# Designing a minibinder against a Eubacterium anti-sigma factor antagonist

The binder covers a mostly helical surface of the anti-sigma factor antagonist from Eubacterium, where leucine, isoleucine and methionine side chains lie among serines, threonines and basic residues. It is a 94-residue minibinder that meets this surface with both strands and helices. Nothing here is measured: all structures and outcomes are computational predictions.

Target sequence: MTITTTAKENTLYVALEGRIDTISGPQLERELSGAIDNIDTLILNLEKIDYVSSAGIRAMLSLHKKMAAKKGSMKLQNLNNSVLSVLKMTKLDSIFCVD

Starting binder: SLSAVAAALASLAPLLYNMSVEEAKKEAEKFLKEKGVEYKSRKATPKEADKVEEKYNAMFVTVESPDGSEFLEVFLYKDKDGKIKAKILIIEKQ

Computed backbone of the complex, before any changes:
């Protein structure tokens, strides 16, 4: 999975490409854990993500909780229909702020 | 049907987020018993949970513990006879 980050003011923009799965979920957590220390808004662009596994969901929940613990926020953007369906069926679309 | 049970379980998930993993597990077990769904529960590593998902091509619900140290995952699947079953996994983060 390719991860591209751009910091602007207090917002971290993260573009993701590929799959968020058993390998890339932990990768995402590791790469973002330090990067989110000094920001209040995390935006994940999932436009180029075609699949999210249970491990991917765990990684995103962990990041969301870290942002919430520091009174920040996390948003997911540009989900395709299949990924959005997984979030809706699991009721995670109410947890994640989804555009 | 599997999708009907999964939808009902998913409707329970928002309530579970306000609970400890142990409380959430008991509520999930109560739900599965009421639906007549046979289940097994155990602790698992993240890798073991991933193998469960891959093996059964299962529908799942994921709930993170309030302190972020654990996840509860409930996998719903059909066995070879078409019977709906579940696995409940308690997964330590790491």
């Amino acid at each position: 999975m390719t991860i591209t980050t751009t910091a602007k003011e207090n917002t971290l923009y993260v573009a993701l490409e590929g799959r968020i799965d058993t390998i890339s979920g932990p990768q995402l957590e590791r790469e973002l854990s330090g990067a989110i220390d000094n920001i209040d808004t995390l935006i994940l662009n999932l436009e180029k993500i075609d699949y999210v596994s249970s491990a991917g969901i765990r990684a995103m929940l962990s990041l969301h909780k870290k942002m919430a613990a520091k009174k920040g926020s996390m948003k997911l953007q540009n989900l395709n229909n299949s990924v959005l369906s997984v979030l809706k069926m699991t009721k995670l679309d109410s947890i994640f702020c989804v555009d | 049907s599997l999708s009907a049970v999964a939808a009902a379980l998913a409707s329970l998930a928002p309530l579970l987020y306000n609970m400890s993993v142990e409380e959430a597990k008991k509520e999930a077990e109560k739900f599965l018993k009421e639906k007549g769904v046979e289940y097994k529960s155990r602790k698992a590593t993240p890798k073991e949970a991933d193998k469960v998902e891959e093996k059964y091509n299962a529908m799942f619900v994921t709930v993170e513990s309030p302190d972020g140290s654990e996840f509860l995952e409930v996998f719903l699947y059909k066995d070879k006879d078409g019977k709906i079953k579940a696995k409940i996994l308690i997964i330590e983060k790491q």

Each variant is made from the current lead, initially the starting binder, and compared with it. Mutations are always in the binder, and target residues are labelled as such.

## 1. D50W, E64W and F75Q

D50 in helix 3 touches target T22 and forms a salt bridge with target R58. E64 in strand 2 rests on target L61 and K65, while F75 in strand 3 grazes target S54. Predicted affinity falls sharply. No reliable pose emerges, and the effects of the bulky tryptophans, lost charges and polar glutamine cannot be separated.

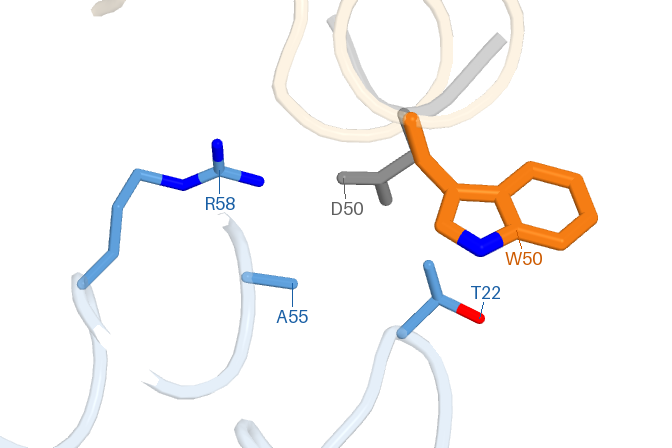
D50W overlaid on the earlier pose near target T22, A55 and R58, with the old side chain gray, the new one orange and target residues blue. Dashes in these pictures mark polar contacts in a single prediction; the description keeps to bonds found in a majority of the models.

## 2. F71I

F71 in strand 3 lies against target R58 and L61. With isoleucine, predicted affinity is lower. The binder's placement becomes uncertain, perhaps because a shorter, branched side chain cannot cover the same surface as the ring.

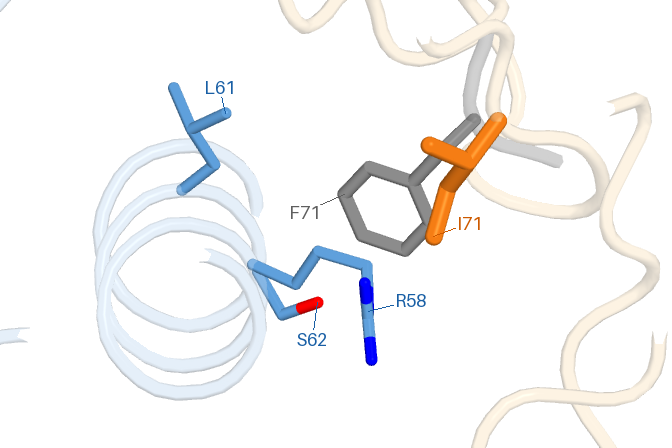
F71I overlaid on the earlier pose, with target R58, L61 and S62.

## 3. T62I

T62 in strand 2 contacts target I57 and L61. Predicted affinity rises, making this the current lead. Isoleucine keeps both contacts and adds target R58. Removing a hydroxyl probably suits this nonpolar patch, enough to outweigh losses elsewhere, including the salt bridge from binder K93 to target E29.

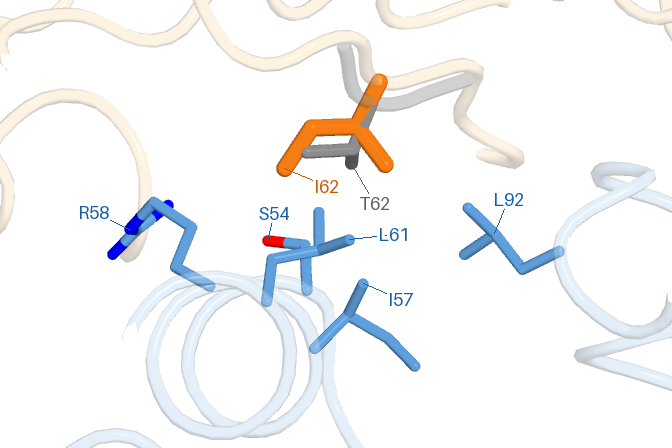
T62I among target S54, I57, R58, L61 and L92.

## 4. Y17F, D50E and E53A

Loop residue Y17 touches target I95. In helix 3, D50 engages target T22 and R58, and E53 hydrogen-bonds to the side chain and backbone of target S54. This combination has lower predicted affinity.

F17 keeps its contact, E50 switches to hydrogen bonds with target S53, S54 and the A55 backbone, and A53 hardly reaches the target. Binder F60 also loses target S54 and I57. Removing the E53 hydrogen bonds is a plausible cost, though it is not isolated.

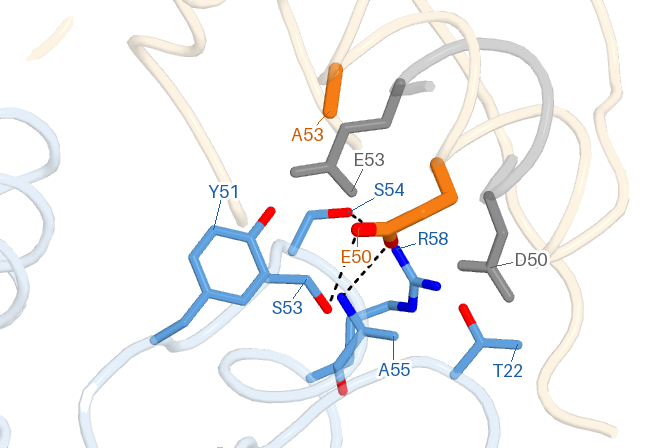
D50E and E53A with target T22, Y51, S53, S54, A55 and R58.

## 5. E73S

E73 in strand 3 hydrogen-bonds to target S54 and pairs with the charge of target R58. Predicted affinity falls steeply. The model finds no dependable pose; serine is neutral and probably too short to replace either interaction.

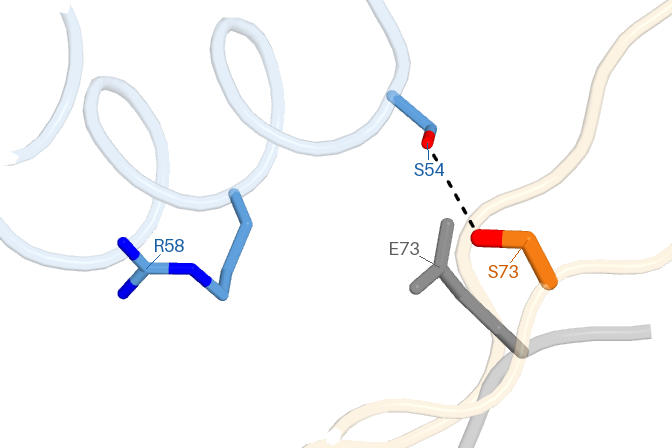
E73S beside target S54 and R58.

## 6. A7I, F60E and E73I

A7 in helix 1 skims target M89 and K91. F60 in strand 2 covers target S53, S54, I57 and T90, and E73 bonds to target S54 and R58. Predicted affinity is much lower, with no convincing pose. Losing E73 could be enough, given variant 5, and a charge in place of the F60 ring may add to the cost.

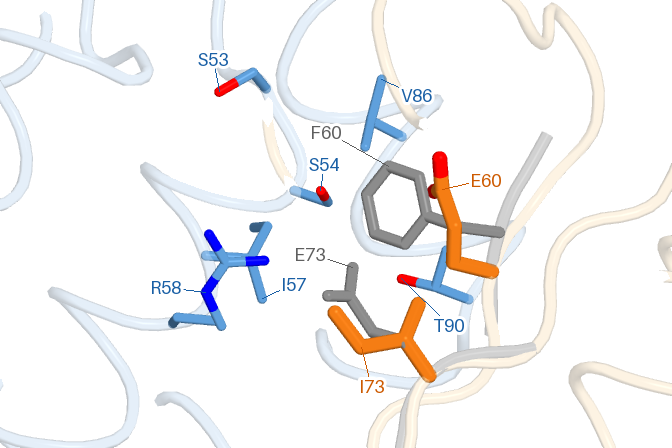
F60E and E73I overlaid on the earlier pose, with target S53, S54, I57, R58, V86 and T90.

## 7. A10L, P66E and G68Y

A10 in helix 1 sits against target T90 and K91. In a loop, P66 makes a backbone hydrogen bond to target K65, which G68 only brushes. Together, the mutations lower predicted affinity.

L10 contacts target M89 and T90, Y68 leans on target K65, and E66 has no stable partner. Replacing proline and glycine may reshape the loop, although the leucine could also be responsible.

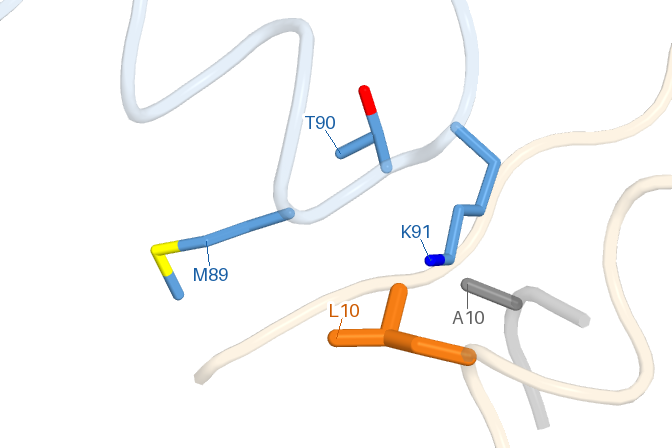
A10L with target M89, T90 and K91.

## 8. F75L

F75 in strand 3 makes only glancing contact with target S54. Leucine brings a large fall in predicted affinity, and the complex is no longer reliably placed. So slight a contact does not explain this; the ring may support the binder's own fold.

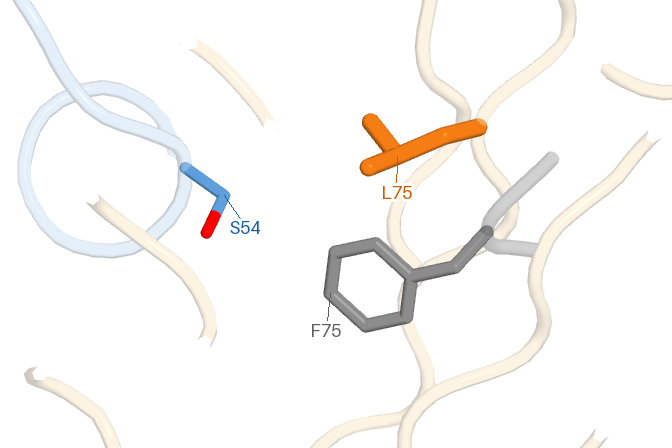
F75L next to target S54.

## 9. E54L and F71I

Binder E54 in helix 3 just reaches target T22, and F71 covers target R58 and L61. Predicted affinity is far lower, and the pose is uncertain. The loss exceeds that from F71I in variant 2, so E54L may contribute, but the current lead has also changed since then.

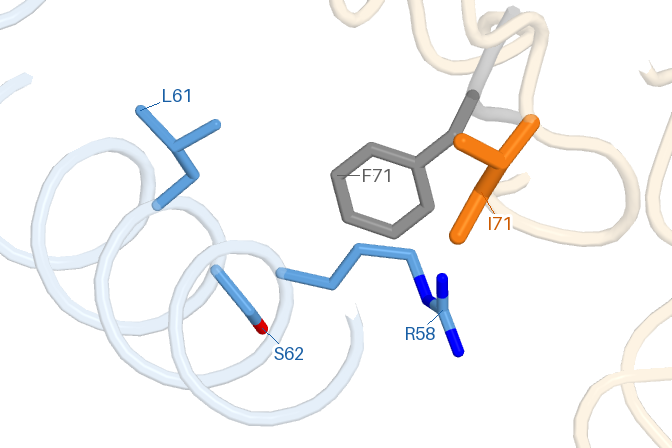
F71I with target R58, L61 and S62.

## 10. A10L

A10, which touches target T90 and K91, is now mutated alone. Predicted affinity falls. Leucine keeps both neighbours and adds target M89, so the contacts give no obvious reason. Helix 1 may simply sit better with a small residue here.

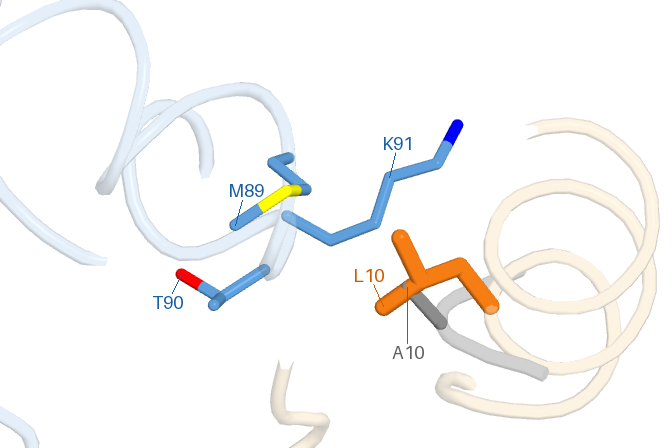
A10L facing target M89, T90 and K91.

## 11. A49I, E53D and F75L

In helix 3, A49 grazes target R58 and E53 hydrogen-bonds to target S54, which F75 lightly touches. A steep fall in predicted affinity follows, without a trustworthy pose. F75L does this by itself, so little can be concluded about the isoleucine or the shorter acid.

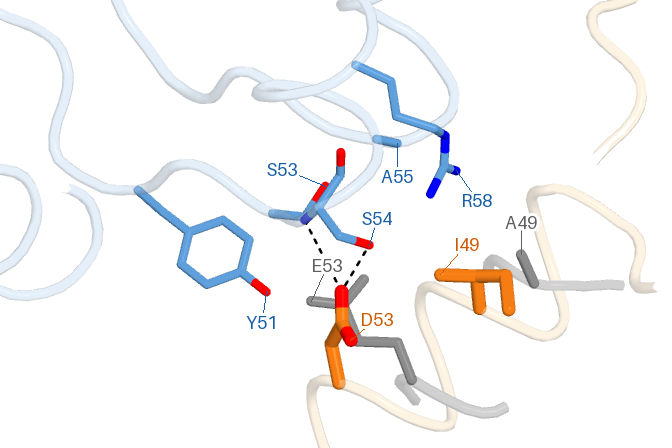
E53D and A49I near target Y51, S53, S54, A55 and R58.

## 12. D50L and E64Y

D50 contacts target T22 and forms a salt bridge with target R58, while E64 lies along target L61 and K65. Predicted affinity is higher, and both mutations join the current lead.

L50 keeps only target T22, and Y64 has no persistent contact. However, binder V63 now meets target I57 and L61, and G68 gains a backbone hydrogen bond to target S62. The benefit may come from this resettling, with neither mutation clearly responsible.

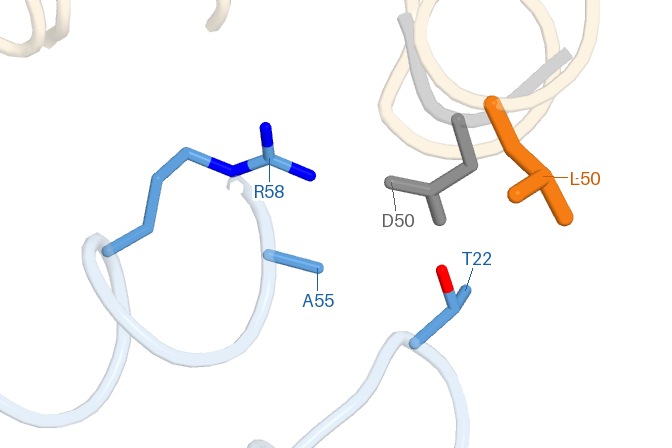
D50L with target T22, A55 and R58.

## 13. A13M

A13 in helix 1 scarcely contacts target T90 and K91. With methionine, predicted affinity is much lower. M13 rests on target K91, while binder V63 loses target L61. As at position 10, extra bulk may disturb how the helix sits, though the contact changes are modest for such a loss.

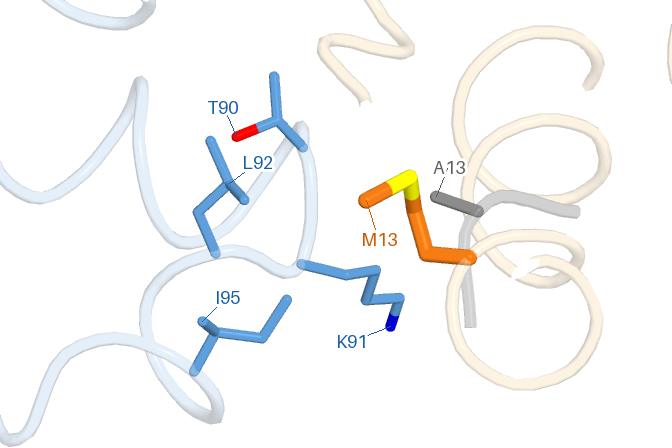
A13M near target T90, K91, L92 and I95.

## 14. E73Q

E73 hydrogen-bonds to target S54 and lies against target R58 in a salt bridge. Predicted affinity falls. Glutamine still touches target R58 and hydrogen-bonds to it, but the charge pairing and the bond to target S54 are gone. Since the side chains are similar in size, the carboxylate itself probably matters.

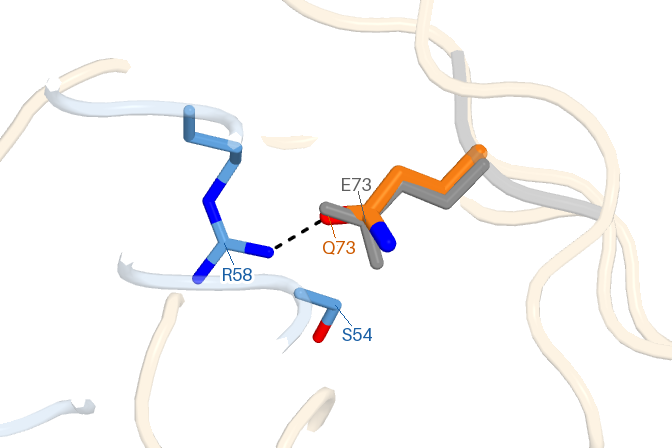
E73Q beside target S54 and R58.

## 15. L50E

L50 in helix 3 rests on target T22. Glutamate raises predicted affinity and is carried forward. It keeps that contact and adds a hydrogen bond to the threonine, a likely source of the gain, while binder F75 settles against target S54. E50 has different partners in variant 4, where E53 is also replaced, so its value may depend on its neighbours.

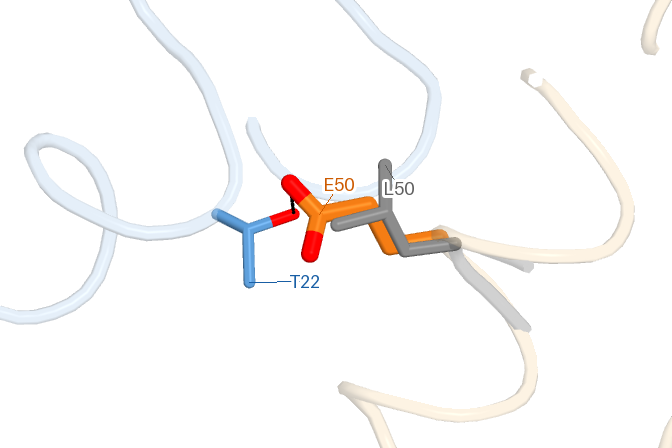
L50E beside target T22.

## 16. Y64P

Y64 in strand 2 has no lasting contact with the target. Predicted affinity falls sharply with proline. P64 touches target L61 and K65, but among other shifts, binder V63 loses target I57 and L61 and binder F60 loses target S53. Proline constrains the backbone and lacks an amide hydrogen, so it may reshape the strand unfavorably in this background.

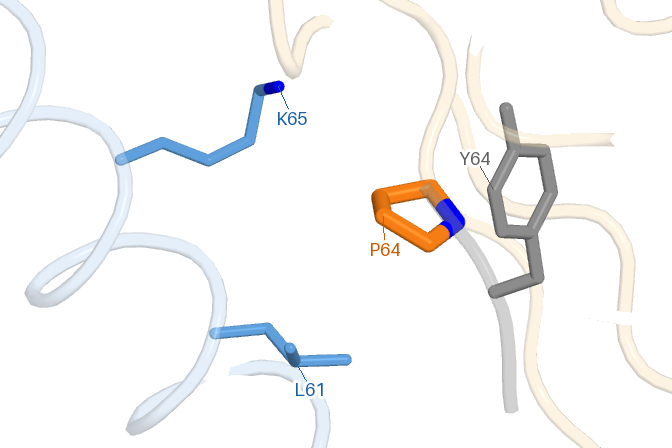
Y64P with target L61 and K65.

## 17. P14L, K40T and Y64P

P14 in helix 1 touches target K91; neither K40 in strand 1 nor Y64 has a steady target partner. Predicted affinity rises, and this variant becomes the current lead.

L14 reaches target K91 and I95, T40 stays out of contact, and P64 again meets target L61 and K65 while V63 loses its contacts. Binder A10 and Y17 regain target T90 and I95, respectively, and N18 hydrogen-bonds to target K65. Since Y64P alone is unfavorable, its companions appear to compensate. P14L is the likelier contributor, adding nonpolar contact and perhaps regularizing the helix, but it is not separated from K40T.

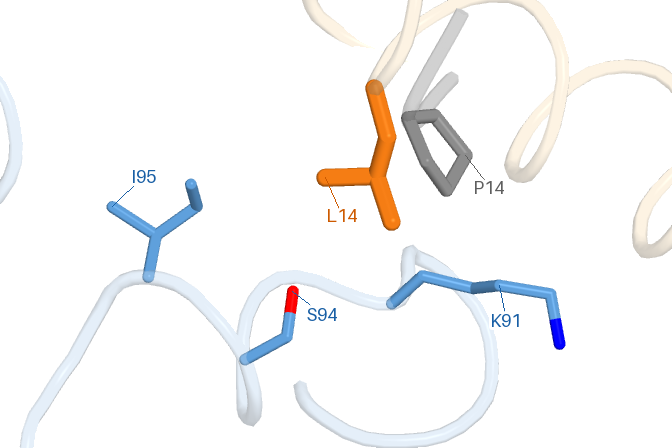
P14L with target K91, S94 and I95.

## What the predictions favor

The best design overall is variant 17, with far higher predicted affinity than the starting binder. Its net mutations are P14L, K40T, D50E, T62I and E64P, and its interface is modelled with confidence.

Final binder: SLSAVAAALASLALLLYNMSVEEAKKEAEKFLKEKGVEYTSRKATPKEAEKVEEKYNAMFVIVPSPDGSEFLEVFLYKDKDGKIKAKILIIEKQ

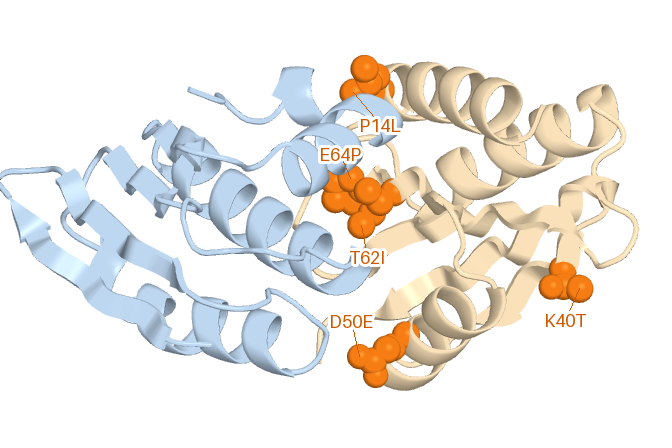
The whole final complex, with the target pale blue, the binder pale orange and side chains that differ from the start as orange spheres.

At the centre, the predictions favor nonpolar cover for target I57, L61 and the stem of R58: isoleucine at binder position 62 and phenylalanine at 71. F60 extends this patch toward target V86 and T90, though it is never mutated alone. F75 is worth keeping despite its modest contact.

Beside that patch, they favor glutamates. Binder E73 links target S54 and R58, and neither serine nor glutamine substitutes well. E50 hydrogen-bonds to target T22 and is preferred over leucine. E53 bonds to target S54, although the evidence for keeping it comes only from combined mutations.

Along helix 1, facing target T90, K91 and I95, they favor alanine at binder positions 10 and 13, with room for leucine at 14. Proline at 64 is supported only alongside P14L and K40T. For higher predicted affinity, avoid adding bulk at 10 or 13, neutralizing E73, or trading the rings at 71 and 75 for smaller aliphatic side chains.